# Fitting a nanobody to the helices of a Solanum F-box protein

The surface this nanobody covered on Solanum F-box/LRR-repeat protein 22 was helical, with a run of acidic side chains beside a hydrophobic patch of leucine, tryptophan, valine and alanines.

The target sequence, possibly a single domain of the protein: MEFETEEEKNEDALAIAAHLPLLCQLQLIGNALTVWGLEAVLVGCPNFKSLDLRRCLGLDLSGPIGDRCRRMADFRHPFDSMSDFMFLV

The starting nanobody: QVQLVESGGGLVQAGGSLRLSCAASGFTGTILEMAWYRQAPGKEREWVAAIIPAIGLTRYADSVKGRFTISRDNAKNTVYLQMNSLKPEDTAVYYCNVRELTLSGRVEKYWGQGTQVTVSA

Modelled complex:
Amino acid sequence: MEFETEEEKNEDALAIAAHLPLLCQLQLIGNALTVWGLEAVLVGCPNFKSLDLRRCLGLDLSGPIGDRCRRMADFRHPFDSMSDFMFLV
Amino acid sequence: QVQLVESGGGLVQAGGSLRLSCAASGFTGTILEMAWYRQAPGKEREWVAAIIPAIGLTRYADSVKGRFTISRDNAKNTVYLQMNSLKPEDTAVYYCNVRELTLSGRVEKYWGQGTQVTVSA
Repeated sequence: MEFETEEEKNEDALAIAAHLPLLCQLQLIGNALTVWGLEAVLVGCPNFKSLDLRRCLGLDLSGPIGDRCRRMADFRHPFDSMSDFMFLV
Repeated sequence: QVQLVESGGGLVQAGGSLRLSCAASGFTGTILEMAWYRQAPGKEREWVAAIIPAIGLTRYADSVKGRFTISRDNAKNTVYLQMNSLKPEDTAVYYCNVRELTLSGRVEKYWGQGTQVTVSA
């Protein structure tokens, strides 16, 4: 079993950045992306209004990228509660 | 068929400069990322720099920040590595790596054959 490389962890993020520049809402629950992938998404999709990163535990949001995320109108931090999903079967 | 052709390597004195090129052809999908890696004799291959061609975003290994610049020409599917202030420690075979999102939705990885960079003291 091989460890997933940083490049493999960010494949979804890079695909989003390349193909969906008009995206304004994104939910990435439990994704393995790193700060590189998050930066790619934020650069590729400049008009975000809503970003949900709950359970994305590979992210260090202590720097400028985290500041940008926290300025969004609707931002969910990796450690934020999943209570809005508690009912689901 | 997919081909990656690296060029621009050579012998240079410490403090000098080289520019590497990697021309990619034969892709039918989207090139998600183009990167340079290097491998010195007796060492593991290490990542050097990467670019996301669609948005122009770049990143660098700490060991090369401020000295190396990665850039792109999307019309030619070509990436460049401008290497300035070269040190003997930069001596390695430099490899181009491309990640393609294929039309089937899979991500495929491709490697070039490598180009030798030798930096003399």

All structures and outcomes came from a structure prediction model, and nothing was measured in a lab. Each trial mutated the incumbent, the best design so far, and was compared with it. Numbering is sequential along each chain, with no antibody scheme.

## CDR1, CDR2 and the patch around target L14 and W36

Trial 1 was L57F/R59Y. In CDR2, L57 lay against target W36, E39 and A40, while R59 touched W36 and formed a salt bridge with target E6. The variant ranked far lower and could not be placed reliably. Tyrosine cannot keep that salt bridge, and phenylalanine may have crowded the helix.

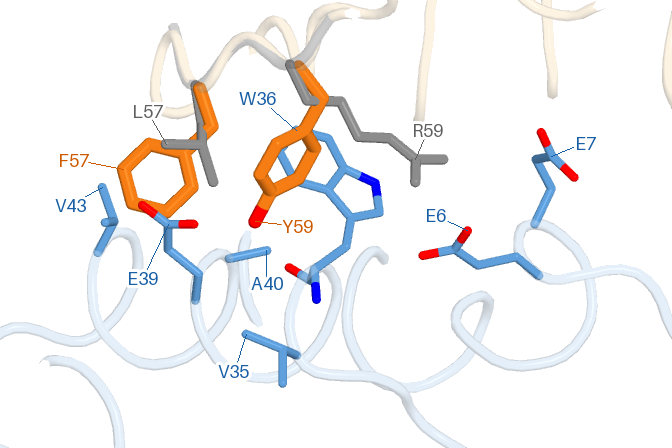
L57F/R59Y overlaid on the incumbent's pose, with old side chains gray, new ones orange and target residues, including E6 and W36, blue. Throughout, dashed lines are the polar contacts of just the one model drawn; the text follows the consensus of the predictions, so the two can differ.

Trial 2 made L32F/E33V/K109R. Both CDR1 residues touched target L14, E33 hydrogen-bonded to target W36, and K109 in CDR3 paired with target E8. The combination was predicted to impair binding. F32 spread across target E11, L14, A15 and H19, V33 kept only L14, and R109 switched to E11. Contacts appeared elsewhere too, but perhaps did not repay the lost hydrogen bond or the altered salt bridge.

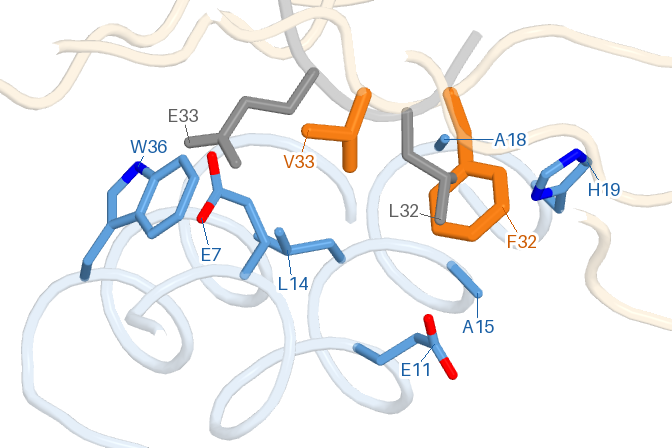
L32F/E33V beside target E11, L14, H19 and W36.

In trial 3, E33D/I52W/V107S changed E33 along with I52, which sat on target L14, W36 and A40, and V107, which met target E11. The result was expected to be a much weaker binder. No dependable pose emerged, though tryptophan was plausibly too large for the space I52 filled.

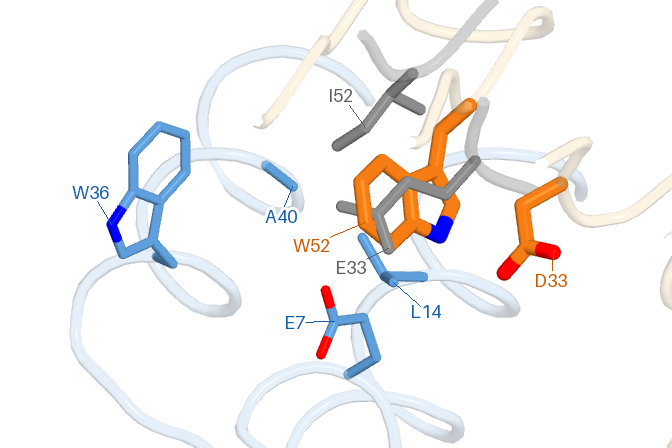
I52W/E33D among target E7, L14, W36 and A40.

Trial 4, L32S/L57S, replaced the leucines resting on target L14 and around target W36. It ranked far lower, with no convincing placement. Small, polar serines probably left both hydrophobic surfaces poorly covered.

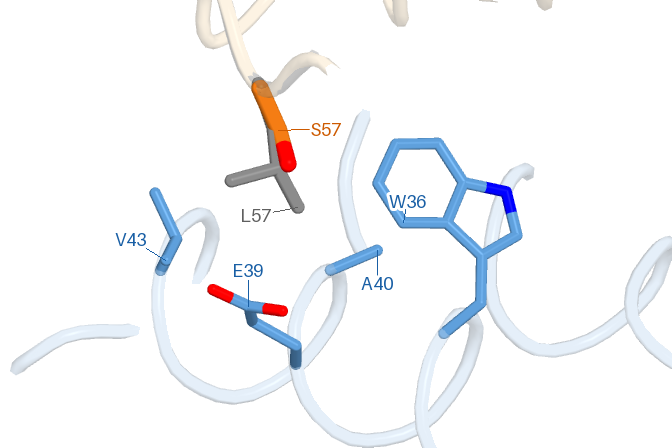
L57S superimposed on the incumbent's pose near target W36, E39 and A40.

Trial 5 introduced L32M/R59D, at the contact with target L14 and the salt bridge to target E6. A large reduction in affinity was expected. The geometry was uncertain, but an aspartate facing E6 would likely turn attraction into repulsion.

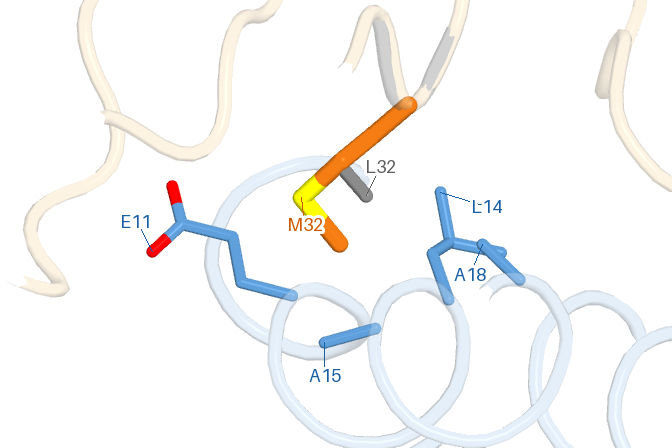
L32M laid onto the incumbent's pose beside target L14 and A15.

Trial 6, I52L/I55N/L57V, altered the CDR2 cluster covering target L14, W36 and A40, within which I55 also reached target V43 and G44. It was predicted to impair binding severely and gave no reliable complex. A polar N55 and a shorter V57 may have thinned the hydrophobic cover, although no single mutation could be blamed.

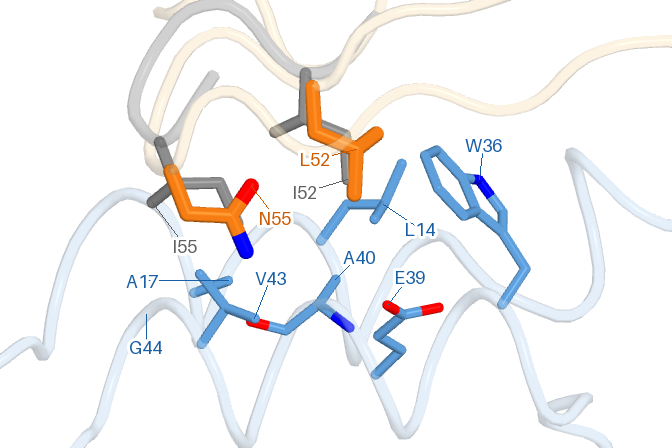
I52L/I55N overlaid on the incumbent's pose near target W36, A40 and V43.

## CDR1 and CDR3 along the helix from target E7 to H19

Trial 7 was E33D/V107D, replacing the glutamate bonded to target W36 and the valine against target E11. It ranked far below the incumbent, and its position remained unresolved. Adding a carboxylate beside E11 was a likely liability, and shortening E33 may have cost its hydrogen bond.

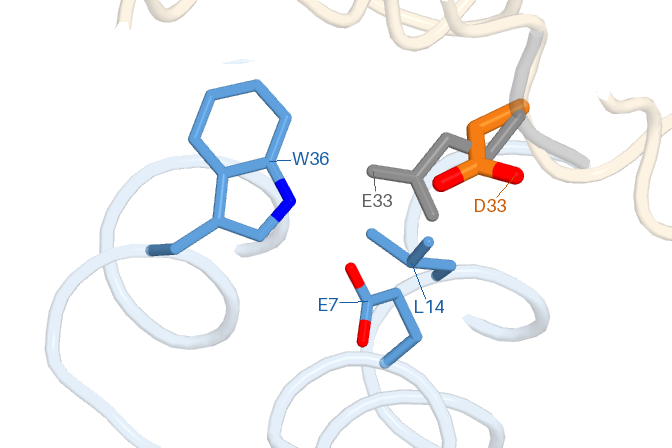
E33D superimposed on the incumbent's pose with target E7, L14 and W36.

Trial 8 combined T30I/L32N/V107F. T30 hydrogen-bonded to target H19, L32 touched target L14, and V107 touched target E11. The mutations were expected to reduce affinity sharply. There was no trustworthy pose to inspect, but isoleucine lacks threonine's hydroxyl, and asparagine seemed a poor partner for L14.

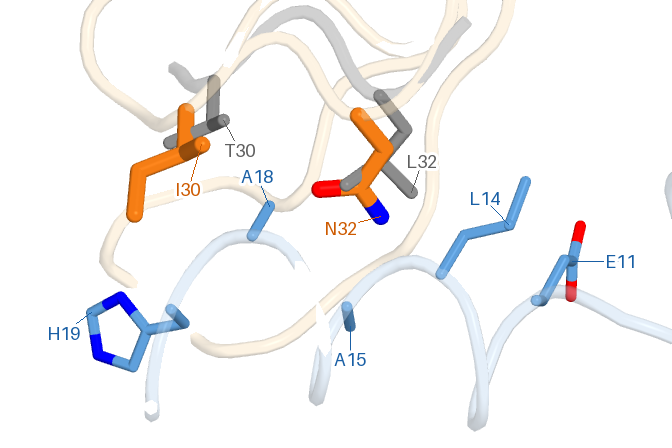
L32N/T30I near target L14, A18 and H19.

Trial 9 made I52L/T58S/L101Y. I52 sat on target L14, W36 and A40, whereas T58 only grazed W36 and L101 scarcely reached target A15 and H19. This variant ranked higher and became the incumbent. L52 kept the same partners and S58 stayed peripheral, but Y101 now rested against A15 and H19. The aromatic ring's longer reach was a plausible explanation, though it was never tested alone.

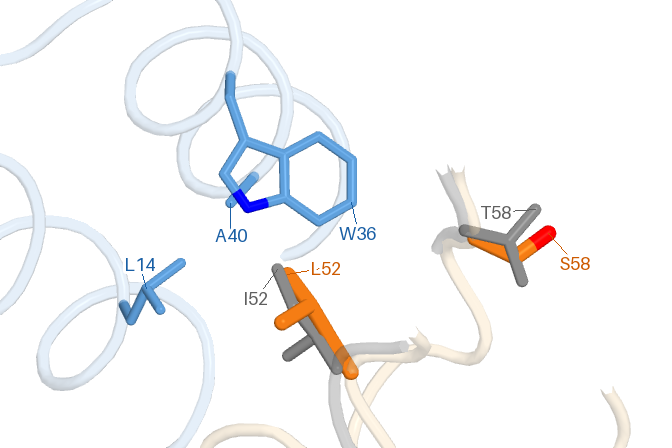
I52L/T58S beside target L14, W36 and A40.

Trial 10 added E33N/V107Y. In the new incumbent, E33 leaned on target L14 and V107 on target E11. The pair was predicted to improve binding, and both mutations were carried forward. N33 hydrogen-bonded to target E7, while Y107 lay across target E11 and A15 and hydrogen-bonded to target D12.

Elsewhere in the binder, Y37 lost its bond to E7, but R45 gained a salt bridge to target E4, R99 bonded to E4's backbone, and W47 met target F3. Removing a negative charge and adding hydrogen-bond donors probably suited this acidic surface.

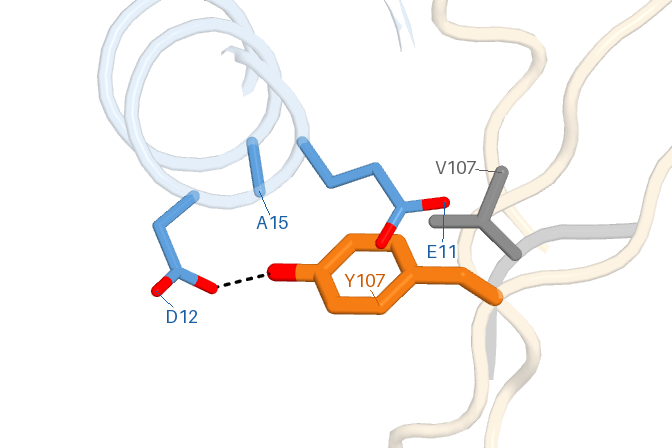
V107Y with target E11, D12 and A15.

Trial 11 was L32I/N33D/S58A. L32 now touched target L14 and A15, N33 bonded to target E7, and S58 brushed target W36. The variant was expected to be a far weaker binder. I32 contacted target E11 and L14, A58 remained marginal, and D33 touched L14 with its charge close to E7. The framework contacts of R45 and W47 disappeared. Repulsion from E7 was a reasonable suspect, consistent with the earlier variants carrying D33.

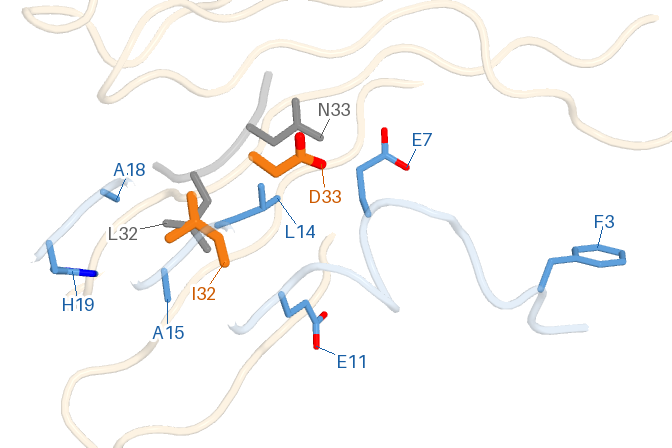
L32I/N33D near target E7, E11 and L14.

In trial 12, R59N/Y107H replaced the arginine paired with target E6 and the tyrosine spanning target E11, D12 and A15. It ranked much lower, without a credible docking arrangement. Neutral asparagine would forfeit the salt bridge, and histidine may have fallen short of D12.

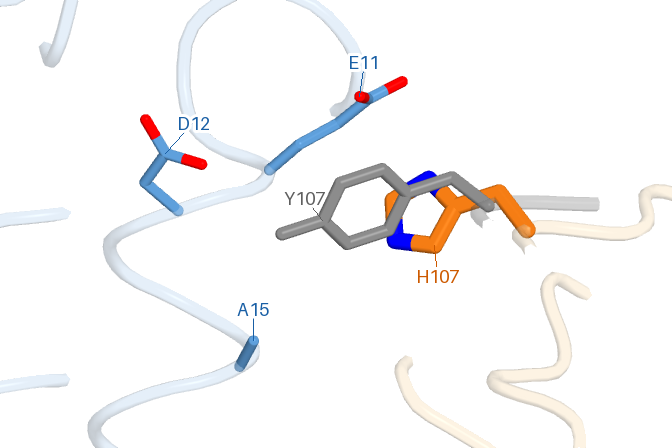
Y107H beside target E11, D12 and A15.

## The CDR2 cluster around target A40 and V43

Trial 13, A50F/I55W, enlarged A50, which touched target F3, and I55, which fitted against target A17, A40, V43 and G44. It was predicted to impair binding greatly. The complex could not be modelled with confidence, possibly because the large rings held apart surfaces that had fitted closely.

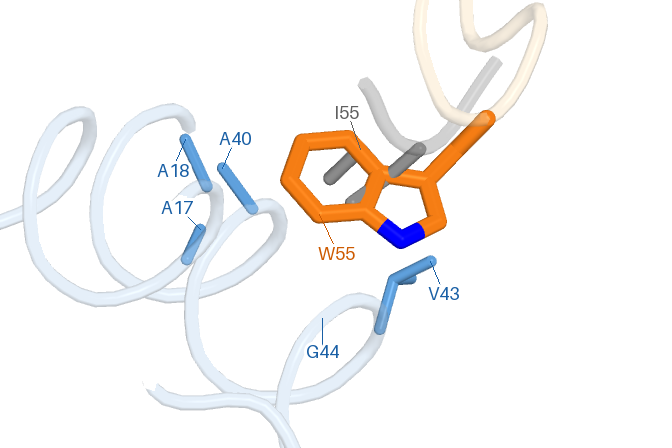
I55W among target A17, A40, V43 and G44.

Trial 14 made L52Q/I55L, changing that same isoleucine and the leucine on target L14, W36 and A40. Expected affinity was much reduced. Q52 only skimmed target L14, A17 and A18, while L55 kept its partners except A17. Binder Y37 regained its bond to target E7, but R45 and R99 let go of target E4. A polar amide in the middle of the hydrophobic patch was the likelier cause.

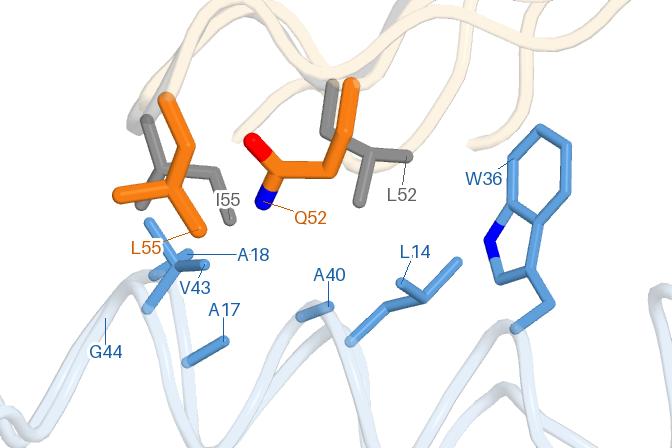
I55L/L52Q with target L14, A17, W36 and A40.

Trial 15 introduced L32T/L57K/R59Y. L32 covered target L14 and A15, L57 lay along target W36, E39, A40 and V43, and R59 paired with target E6. The design ranked far lower and had no well-defined pose. Any attraction between lysine and E39 apparently failed to offset losing the leucines and the arginine.

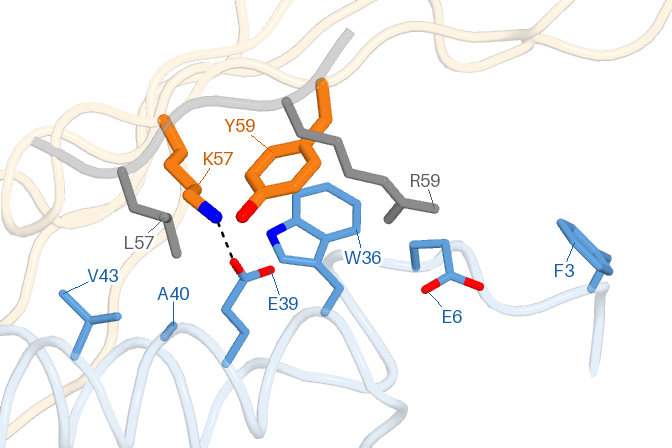
L57K/R59Y near target E6, W36 and E39.

## CDR3 on the acidic stretch, with its neighboring loops

Trial 16 was L32M/R99K/Y107L. Besides L32 on target L14 and Y107 at target D12, it changed R99, which bonded to the backbone of target E4, lay against E7 and formed a salt bridge with E11. A much weaker binder was expected, and its placement was unclear. Lysine keeps the charge but has fewer hydrogen-bonding options than arginine, and leucine lacks tyrosine's hydroxyl, so either could have mattered.

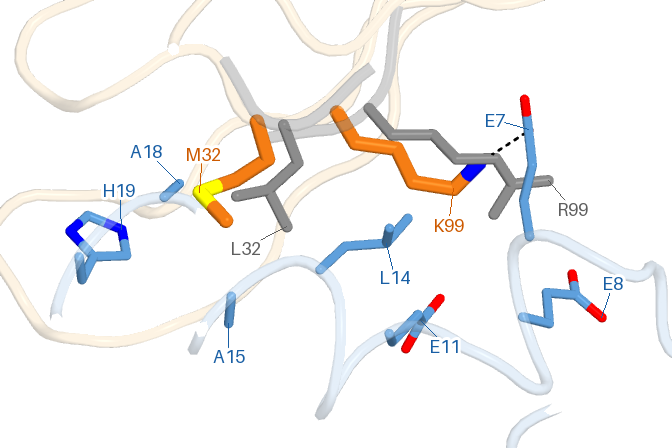
L32M/R99K beside target E7, E11 and L14.

Trial 17, I55H/L57Y/R99Y, put rings in place of the aliphatic residues over target A40 and V43 and the arginine paired with target E11. It ranked far lower. The pose shifted, with H55 on target V43 and G44, Y57 hydrogen-bonded to target E39 and Y99 to E11. Despite other new contacts, binder L52 left target L14, and R45 and W47 lost target E4 and F3. The added hydrogen bonds seemingly could not replace the salt bridges and close packing.

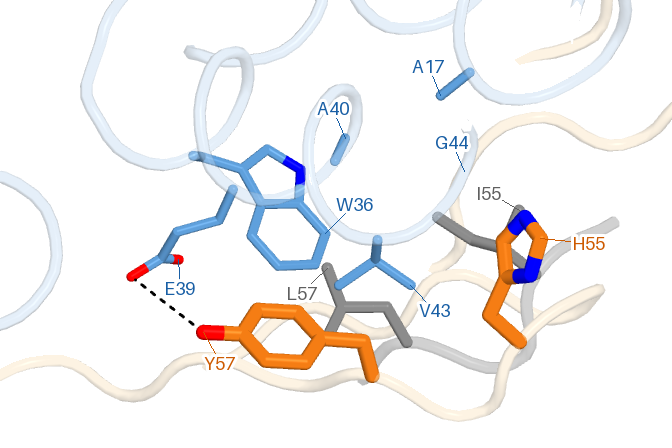
L57Y/I55H with target W36, E39, V43 and G44.

Trial 18 combined I55V/Y107T/K109D. I55 reached from target A17 to V43, Y107 bonded to target D12, and K109 formed salt bridges with target E4 and E8. The mutations were predicted to impair binding heavily. No reliable pose was found, but reversing the charge near those glutamates was probably costly, and the smaller side chains may have left gaps.

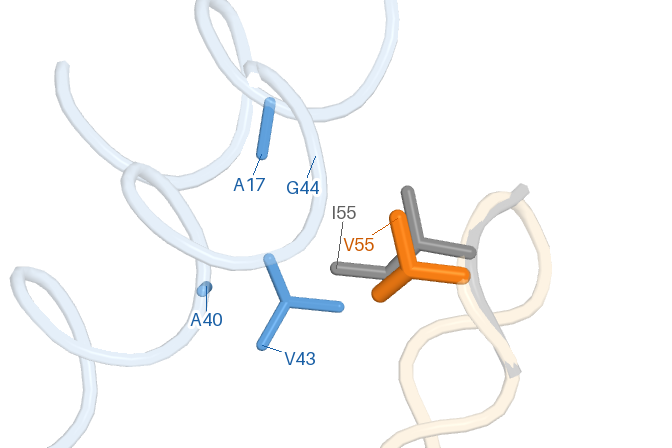
I55V near target A17, A40, V43 and G44.

## The whole interface

The best design came from trial 10 and carried E33N/I52L/T58S/L101Y/V107Y. It ranked far higher than the start, with moderate confidence in its predicted interface.

Its sequence: QVQLVESGGGLVQAGGSLRLSCAASGFTGTILNMAWYRQAPGKEREWVAAILPAIGLSRYADSVKGRFTISRDNAKNTVYLQMNSLKPEDTAVYYCNVREYTLSGRYEKYWGQGTQVTVSA

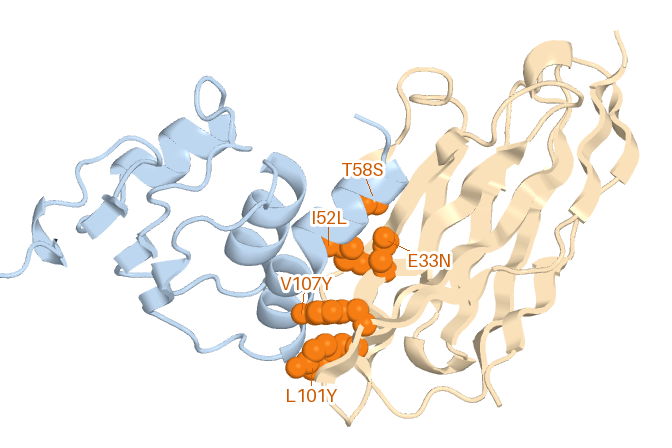
The final complex, with the target pale blue, the binder pale orange and side chains that differ from the start as orange spheres.

Because mutations always came in groups, preferences at individual positions remain inferences. Over the target's hydrophobic patch, the predictions favored medium-sized aliphatic side chains: binder L32, L52, I55 and L57, with a small A50 beside target F3. Against the acidic stretch, they favored positive charges at binder R45, R59, R99 and K109, and a neutral N33 facing target E7. Tyrosines at binder positions 101 and 107 suited the helix from target E11 to H19, where binder T30 also supplied a hydrogen bond.

The predictions disfavored designs with aspartate at binder positions 33, 59, 107 or 109, with polar groups or bulky rings in the aliphatic cluster, or with R59 or R99 replaced. The preferred binder covered the hydrophobic patch snugly and met the surrounding acids with positive charges and hydrogen-bond donors.